Designing a nanobody against endoribonuclease VapD

The target is endoribonuclease VapD from Nostocales: MYAISFDMDIESLKQSYGDPYNNAYGEIKKVLSSHGFTRQQGSVYFGNESVNAVTCVLAVQDLSRRLPWFPVSVRDIRMLRIEENNDLLPAVQANLPNP

The starting binder is a nanobody of 117 residues: QVQLVESGGGLVQAGDSLRLSCAASGRTDSNMELGWFRQAPGKERERVASIDTKDDSTDYADSVKGRFTISRDNAKRTLYLQMNTLKPEDTAVYYCAALNYDTELYWGQGTQVTVSS

Computed backbone of the complex, before any changes:
């Protein structure tokens, strides 16, 4: 499974996208969703079973093409290959095994 | 730089087989992933099959699983797509793709596959 994680430079986003700059994230969601990504938390998106490394790159290129403010505003963007995705909520609940 | 040249496309009838080849030249030792994509008229380009170059693991679109097989020959720098039991919906331009570790993406020119009913 692949994921995309990104971080926006807020000052650049205010200047290039405008106000309210939070609407920019909705536009990013639309583009990534059309490439088979679903937002998990914040700016972390998981690809479905059809997504591979090439489709991650294509999705990012489409962001740049459709959203002219994206290239100047993105501070960091990563493609992550995820081998395991484990739920840590049980650990938060202090649910220890009985020795 | 990587240059990719596809071959093996053509006009066939439903149920037939075709084998596509993609010859690679240039710096092929830095590729992360190799794959085949296709684009039917009026549709978006879609993933067909891919090979991870680290462990040769393969992945297929659901629509081609069990019918298509991706493979490669590193000595010949050639990627293959064996297409069996072809259907009219497989009609598309097929593209070879190479993604390197610098996330540079290279495409071939495409080869037409037409499957008549």
């Amino acid at each position: 499974m692949y994921a995309i994680s990104f971080d926006m430079d807020i000052e650049s986003l205010k200047q290039s996208y405008g106000d309210p700059y939070n609407n920019a994230y909705g536009e990013i969601k639309k583009v990534l969703s059309s490439h088979g990504f679903t937002r998990q938390q914040g700016s972390v998106y998981f690809g479905n079973e059809s997504v591979n490394a090439v489709t991650c790159v294509l999705a990012v290129q489409d962001l740049s093409r459709r959203l002219p403010w994206f290239p100047v505003s993105v501070r960091d963007i990563r493609m992550l290959r995820i081998e395991e995705n484990n739920d840590l909520l049980p650990a938060v609940q202090a649910n220890l095994p009985n020795p | 730089q990587v240059q990719l040249v596809e071959s093996g496309g053509g006009l066939v009838q439903a149920g037939d087989s075709l084998r596509l080849s993609c010859a690679a030249s240039g710096r092929t030792d830095s590729n992360m992933e190799l794959g085949w994509f296709r684009q039917a008229p009026g549709k978006e380009r879609e993933r067909v099959a891919s090979i991870d170059t680290k462990d040769d693991s393969t992945d297929y679109a659901d629509s081609v699983k069990g019918r298509f097989t991706i493979s490669r020959d590193n000595a010949k720098r050639t990627l293959y797509l064996q297409m069996n039991t072809l259907k009219p919906e497989d009609t598309a331009v097929y593209y070879c793709a190479a993604l390197n570790y610098d996330t540079e993406l290279y495409w071939g020119q495409g080869t037409q596959v037409t499957v008549s009913s």

The site comprises the target's helical residues Ala53, Val54, Thr55, Val57 and Leu58, its loop residues Ser50 and Asn52, and its strand residues Tyr2, Met79 and Arg81. Numbering runs sequentially along each chain and follows no antibody scheme. All structures and outcomes here are computed, and none has been measured in a laboratory.

Each candidate is built from, and compared with, the best design so far, called the baseline. Substitutions are always in the binder.

Is the Leu99 to Ile candidate predicted to be better, worse or tied? Much worse. In the starting design, this CDR3 leucine rests against the target's Ala53, Val54 and Val57, whereas with isoleucine the model finds no reliable binding arrangement. The two are equally large and hydrophobic, but isoleucine branches closer to the backbone, so shape may be what matters here.

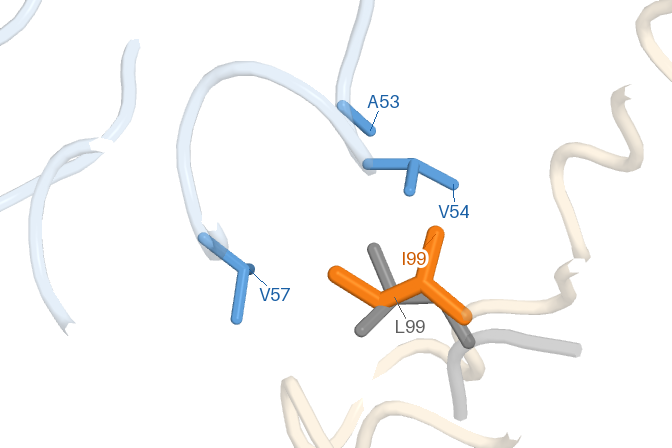
Leu99 to Ile beside the target's Ala53, Val54 and Val57, with the old side chain gray, the new one orange and target residues blue, as in all the close-ups. Each close-up shows one of several predicted models, with close polar atoms joined by dashes; the text follows the consensus of the predictions, so the two can differ.

How does Ser50 to Phe change predicted affinity for the target? It raises it. The serine, in CDR2, hydrogen bonds to the target's Asn52, while phenylalanine lies against both Asn52 and Val54. Elsewhere, the binder's Glu33 loses its hydrogen bond to that asparagine, and the binder's Arg47 gains one to the target's Ser50. Covering the hydrophobic valine with a ring plausibly outweighs the lost bonds. This candidate becomes the baseline.

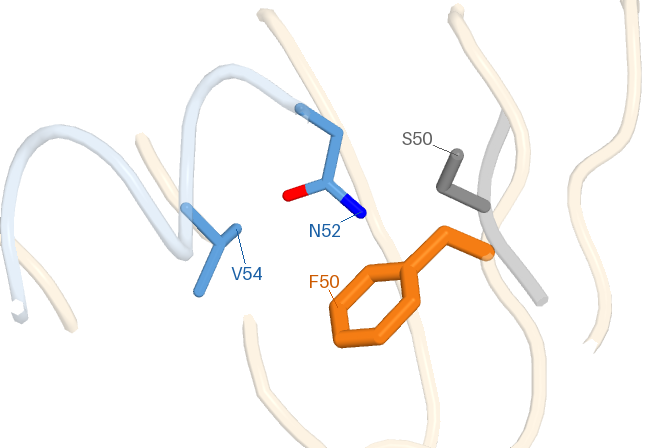
Ser50 to Phe, with the target's Asn52 and Val54.

Is modelled binding weaker or stronger after Lys54 to Arg? Stronger. The CDR2 lysine only grazes the target's Arg81, but arginine reaches the target's Tyr2 and hydrogen bonds to it. That also brings its positive charge near Arg81, a repulsion the new bond seems to more than offset. Arg54 joins Phe50 in the baseline.

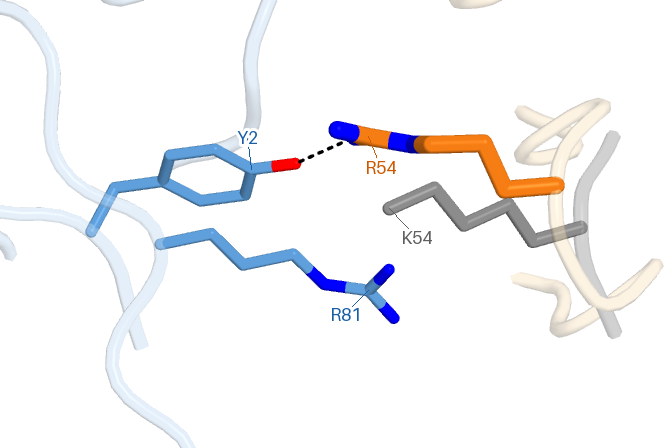
Lys54 to Arg, with the target's Tyr2 and Arg81.

Could Arg54 to Ser weaken the interaction? Yes, it is predicted to weaken it greatly. Serine removes the like charge near the target's Arg81, but is probably too short to reach the target's Tyr2, and no convincing complex emerges. The missing hydrogen bond cannot be the whole explanation, since lysine managed without it.

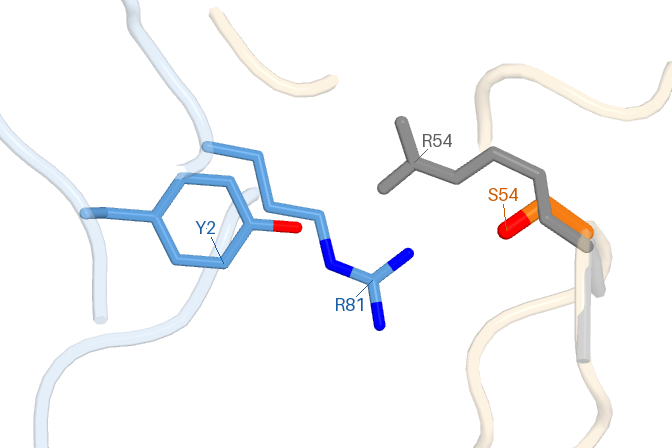
Arg54 to Ser, laid onto the earlier design's pose, with the target's Tyr2 and Arg81.

What is the expected affinity change for Glu33 to Tyr? A large decrease. This CDR1 glutamate sits against the target's Asn52, Ala53 and Val54 and hydrogen bonds to the backbone of the last two. Backbone NH groups near the start of a helix are natural partners for a carboxylate. Tyrosine still touches Ala53 and Val54 and gains a hydrogen bond to the target's Tyr2, but gives up the backbone bonds, the likely main cost. The binder's Met32 also leaves the target's Met79, and the binder's Arg47 loses a hydrogen bond to the target's Ser50.

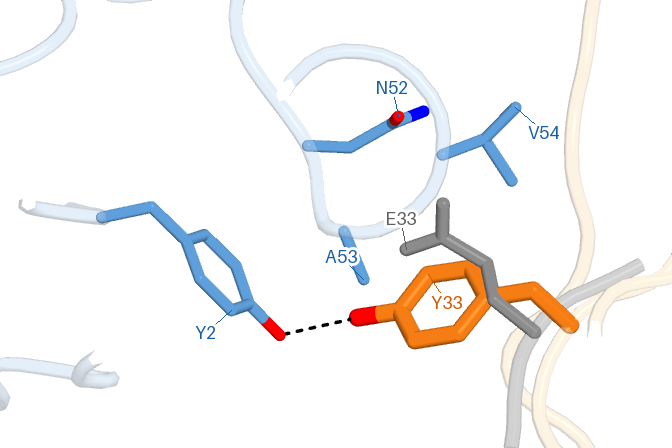
Glu33 to Tyr, with the target's Tyr2, Asn52, Ala53 and Val54.

Does the prediction rate Leu105 to Gly as better, worse or a tie? Far worse. The leucine, in CDR3, covers the target's Val54 and Leu58, and without it the binder cannot be placed with any certainty. Glycine has no side chain to cover that hydrophobic surface, and it may also loosen the loop.

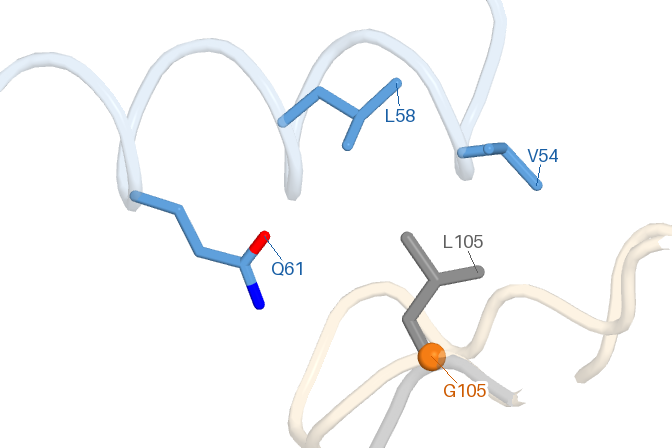
Leu105 to Gly, laid onto the earlier design's pose, with the target's Val54, Leu58 and Gln61.

How does Thr103 to His affect computed affinity? It lowers it sharply. The CDR3 threonine just brushes the target's Val57, and histidine makes similarly faint contact with Val57 and Met79. Meanwhile, the binder's Met32 loses its packing against the target's Met79. The larger ring may displace that methionine pair, though such small contact changes do not fully explain the drop.

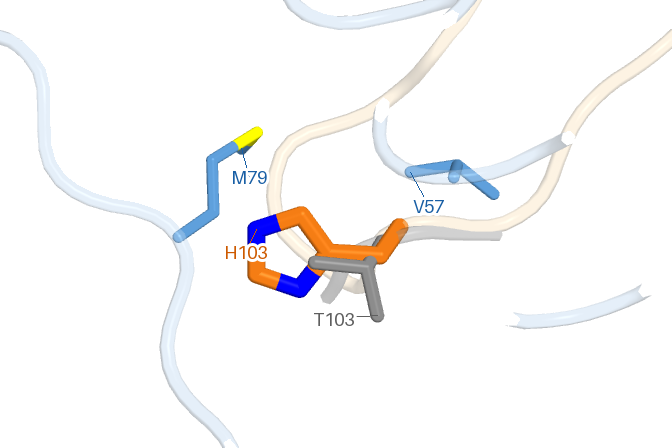
Thr103 to His, with the target's Val57 and Met79.

Is predicted binding weaker or stronger after Leu105 to Arg? Much weaker. Leucine's contacts with the target's Val54 and Leu58 give way to an uncertain binding arrangement. Arginine has plenty of bulk, but its charged tip is poorly suited to those nonpolar neighbours. Together with the glycine result, this suggests that the position needs a hydrophobic side chain that fits.

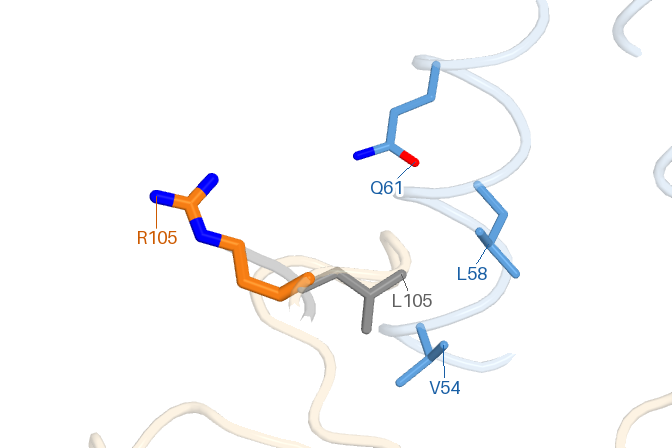
Leu105 to Arg, laid onto the earlier design's pose, with the target's Val54, Leu58 and Gln61.

Could Asp55 to Tyr weaken the interaction? Probably not, as predicted binding stays about the same. The CDR2 aspartate forms a salt bridge with the target's Arg81. Tyrosine instead leans on that arginine and hydrogen bonds to the target's Glu83, apparently an even trade. The baseline keeps Asp55.

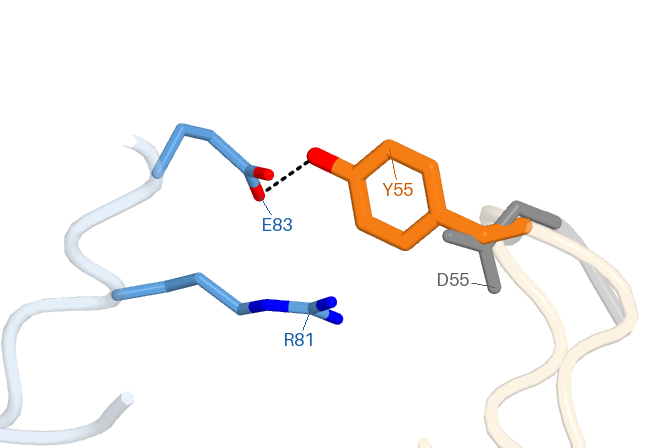
Asp55 to Tyr, with the target's Arg81 and Glu83.

What affinity change is expected from Phe50 to Gln? A decrease. Glutamine touches and hydrogen bonds to the target's Asn52, but leaves the target's Val54, which the ring covered. The binder's Glu33 likewise regains its bond to that asparagine and stops packing on that valine. The binder's Arg47 and Arg54 each lose a hydrogen bond, to the target's Ser50 and Tyr2 respectively. As with serine, polar contact here seems to be worth less than aromatic packing.

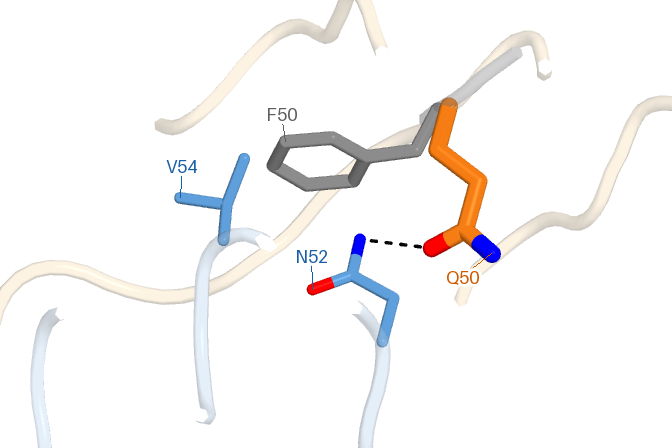
Phe50 to Gln, with the target's Asn52 and Val54.

Is the Arg54 to Asn candidate modelled as better, worse or tied? Worse by a wide margin. Where arginine bonds to the target's Tyr2 close to Arg81, asparagine yields no dependable complex. Both short, neutral residues fare badly, while lysine and arginine support a pose. Length or positive charge may therefore matter in this baseline, though the contacts do not show why.

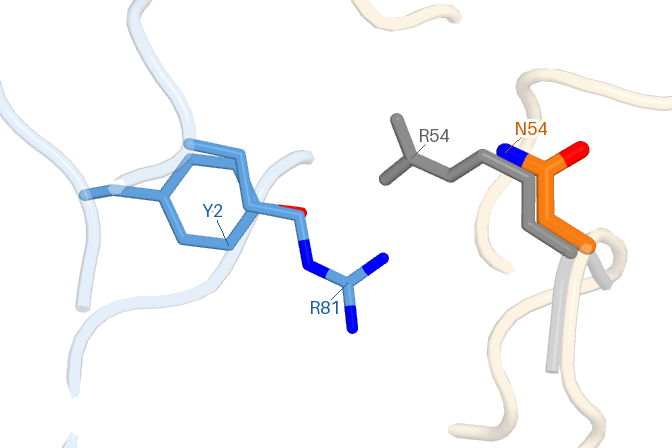
Arg54 to Asn, laid onto the earlier design's pose, with the target's Tyr2 and Arg81.

How do Met32 to Ile and Phe50 to Ser together change predicted affinity? They reduce it greatly. In CDR1, the shorter isoleucine hardly reaches the target's Met79, on which methionine rested. Serine restores the original hydrogen bond to the target's Asn52 but gives up the ring's packing there and on Val54. The binder's Glu33 regains its bond to that asparagine and the binder's Phe37 touches the target's Thr55, while the binder's Arg47 loses a bond to the target's Ser50. Serine has already proved less favorable than phenylalanine, but the isoleucine's share of the loss is unknown.

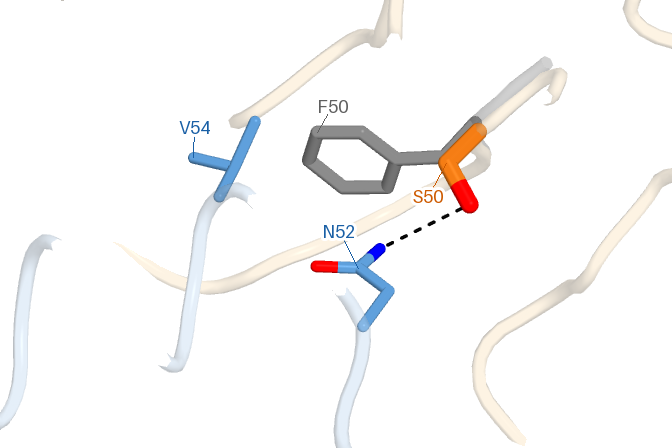
Phe50 to Ser, with the target's Asn52 and Val54.

Is computed binding weaker or stronger after Glu33 to Thr combined with Leu99 to Pro? Far weaker. The pair removes the glutamate that bonds to the backbone of the target's Ala53 and Val54, along with the leucine that covers those residues and Val57. No trustworthy pose results. Threonine is shorter and uncharged, and proline constrains the backbone, so either could contribute.

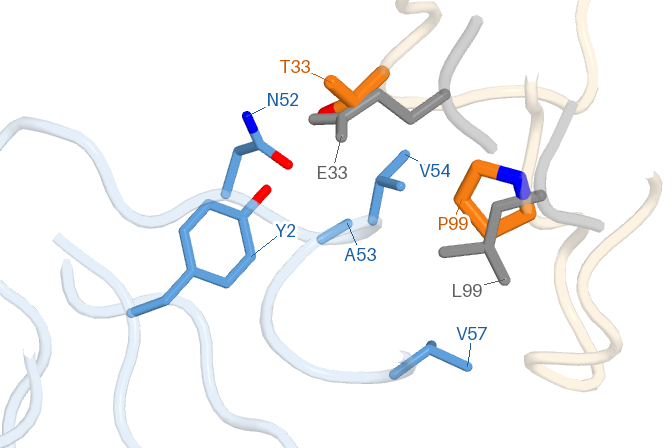
Glu33 to Thr and Leu99 to Pro, with the target's Tyr2, Asn52, Ala53, Val54 and Val57.

Could Phe50 to Ile together with Leu105 to Tyr weaken the interaction? Yes, a severe weakening is predicted. The original side chains both touch the target's Val54, with phenylalanine also on Asn52 and leucine on Leu58. With both replaced, the model cannot settle on a complex. Isoleucine lacks the flat ring and tyrosine is bulkier than leucine, so poor fit is plausible, but neither can be singled out.

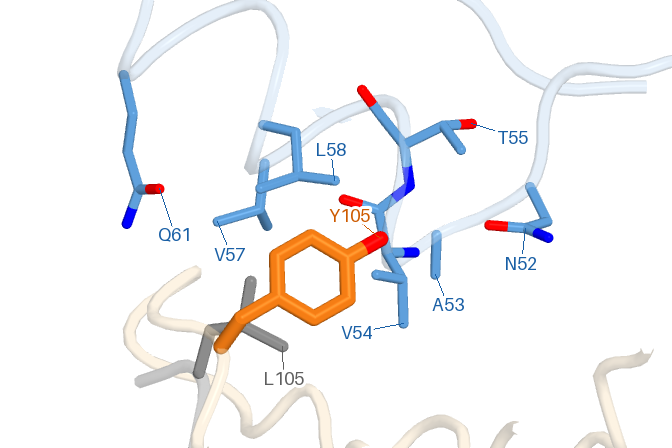
Leu105 to Tyr, laid onto the earlier design's pose, with the target's Asn52, Ala53, Val54, Thr55, Val57, Leu58 and Gln61.

What is the expected affinity change for Asp52 to His with Ser57 to Thr? An increase. Both lie in CDR2. Histidine gives up the aspartate's salt bridge with the target's Arg81, but rests against that arginine and hydrogen bonds to the target's Tyr2. Threonine hydrogen bonds to the same arginine, which serine scarcely touched. The binder's Arg54 loses both its bond to the tyrosine and its closeness to the like charge. The gain may come from keeping the tyrosine engaged without that repulsion, but it belongs to the pair, and both substitutions enter the baseline.

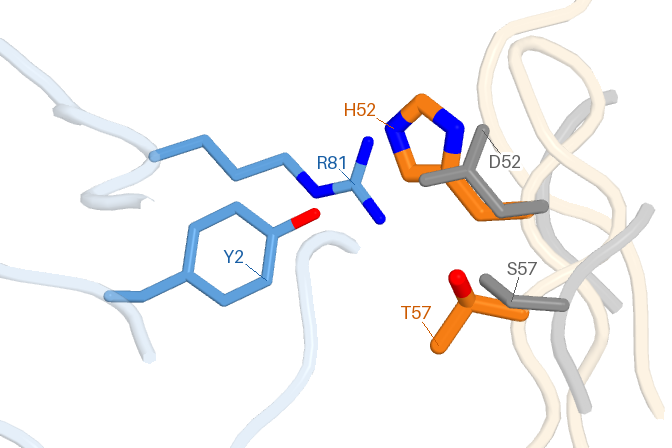
Asp52 to His and Ser57 to Thr, with the target's Tyr2 and Arg81.

Is Glu33 to Thr on its own predicted to be better, worse or a tie? Worse. Threonine still touches the target's Ala53 and Val54, but lacks glutamate's bonds to their backbone and its contact with the target's Asn52. The binder's Met32 also comes off the target's Met79. Tyrosine loses the same bonds, which supports the idea that packing alone is insufficient here.

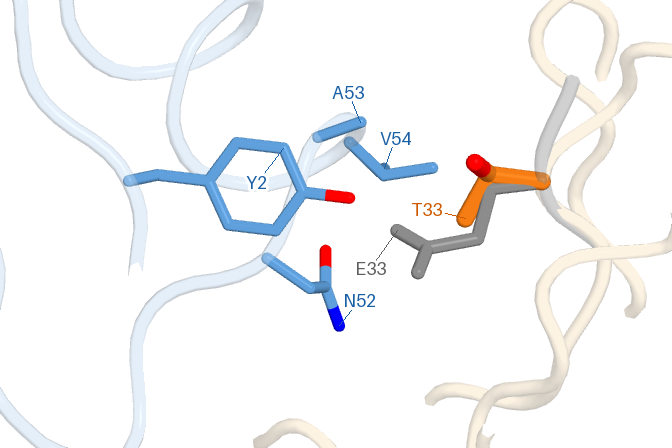
Glu33 to Thr, with the target's Tyr2, Asn52, Ala53 and Val54.

How does His52 to Trp change modelled affinity? It lowers it considerably. Tryptophan stays against the target's Arg81 but loses the hydrogen bond to Tyr2. The binder's Asp55 also loses its salt bridge to that arginine, the binder's Asp59 its bond to the target's Asn52, and the binder's Glu33 its packing on the target's Val54. A gained contact between the binder's Leu105 and the target's Val57 does not compensate. The double ring is probably too large for this polar network.

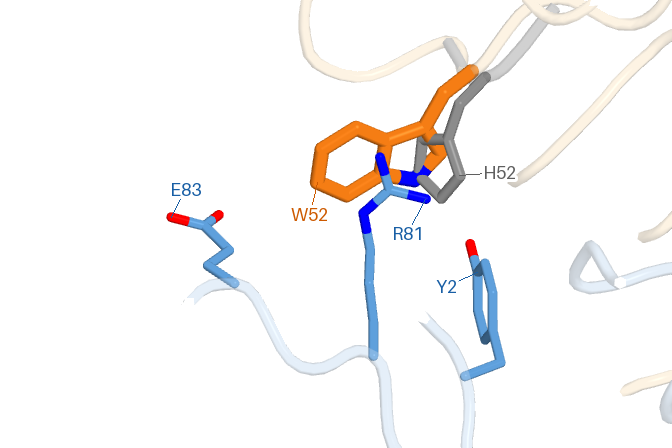
His52 to Trp, with the target's Tyr2, Arg81 and Glu83.

Is predicted binding weaker or stronger after Asp55 to Pro? Substantially weaker. The salt bridge to the target's Arg81 gives way to a hydrogen bond from the binder's backbone and contact with the target's Glu83. The binder's His52 gains packing on the target's Tyr2 and Asn52, and the binder's Phe37 on the target's Thr55. However, the binder's Met32 leaves the target's Met79, and the binder's Glu33 loses contact with the target's Asn52 and its bond to the Ala53 backbone. Tyrosine gave up the salt bridge without penalty in an earlier baseline, so proline's rigidity, shifting the interface, is the likelier cause.

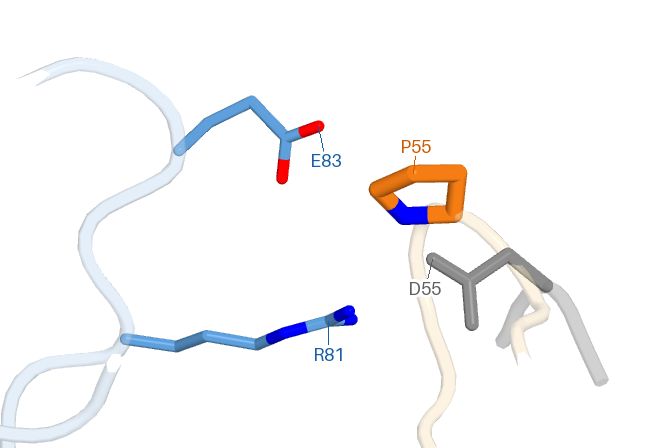
Asp55 to Pro, with the target's Arg81 and Glu83.

The best design overall carries Ser50 to Phe, Asp52 to His, Lys54 to Arg and Ser57 to Thr, all in CDR2. Its interface is modelled with confidence, and it is predicted to bind far better than the starting design.

Its sequence is: QVQLVESGGGLVQAGDSLRLSCAASGRTDSNMELGWFRQAPGKERERVAFIHTRDDTTDYADSVKGRFTISRDNAKRTLYLQMNTLKPEDTAVYYCAALNYDTELYWGQGTQVTVSS

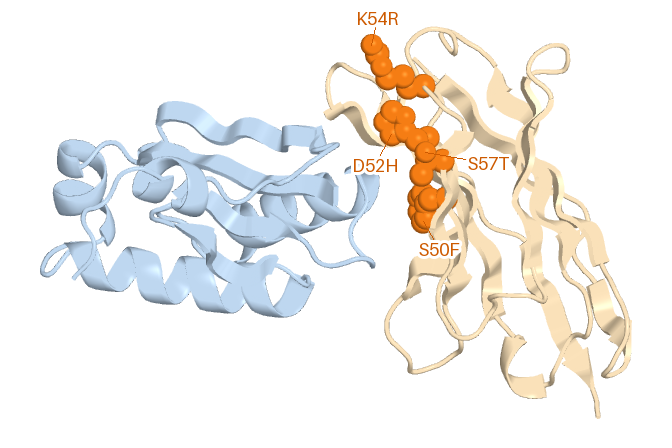
The whole final complex, with the target pale blue, the binder pale orange and the side chains that differ from the start shown as orange spheres.

What does this target want from a binder? On its helix, the predictions favor well-fitted hydrophobic cover: the binder's Leu99, Leu105 and Phe50, with framework Phe37 and Trp107, surround the patch formed by the target's Ala53, Val54, Val57 and Leu58. They also favor glutamate at binder position 33 to bond to the helix backbone. The binder's Arg47 and Asp59 add hydrogen bonds to the target's Ser50 and Asn52. The binder's Met32 rests on the target's Met79, a contact that fades in several poorer candidates.

Around the target's Tyr2 and Arg81, the predictions favor moderately sized polar side chains, namely the binder's His52 and Thr57 as a pair, with aspartate or tyrosine at binder position 55. Arginine is the preferred residue at binder position 54, although it was not retested after losing its bond to the tyrosine. In the binder, the predictions argue against isoleucine at 99, glycine or arginine at 105, tyrosine or threonine at 33, serine or glutamine at 50, short neutral residues at 54, tryptophan at 52, histidine at 103 and proline at 55.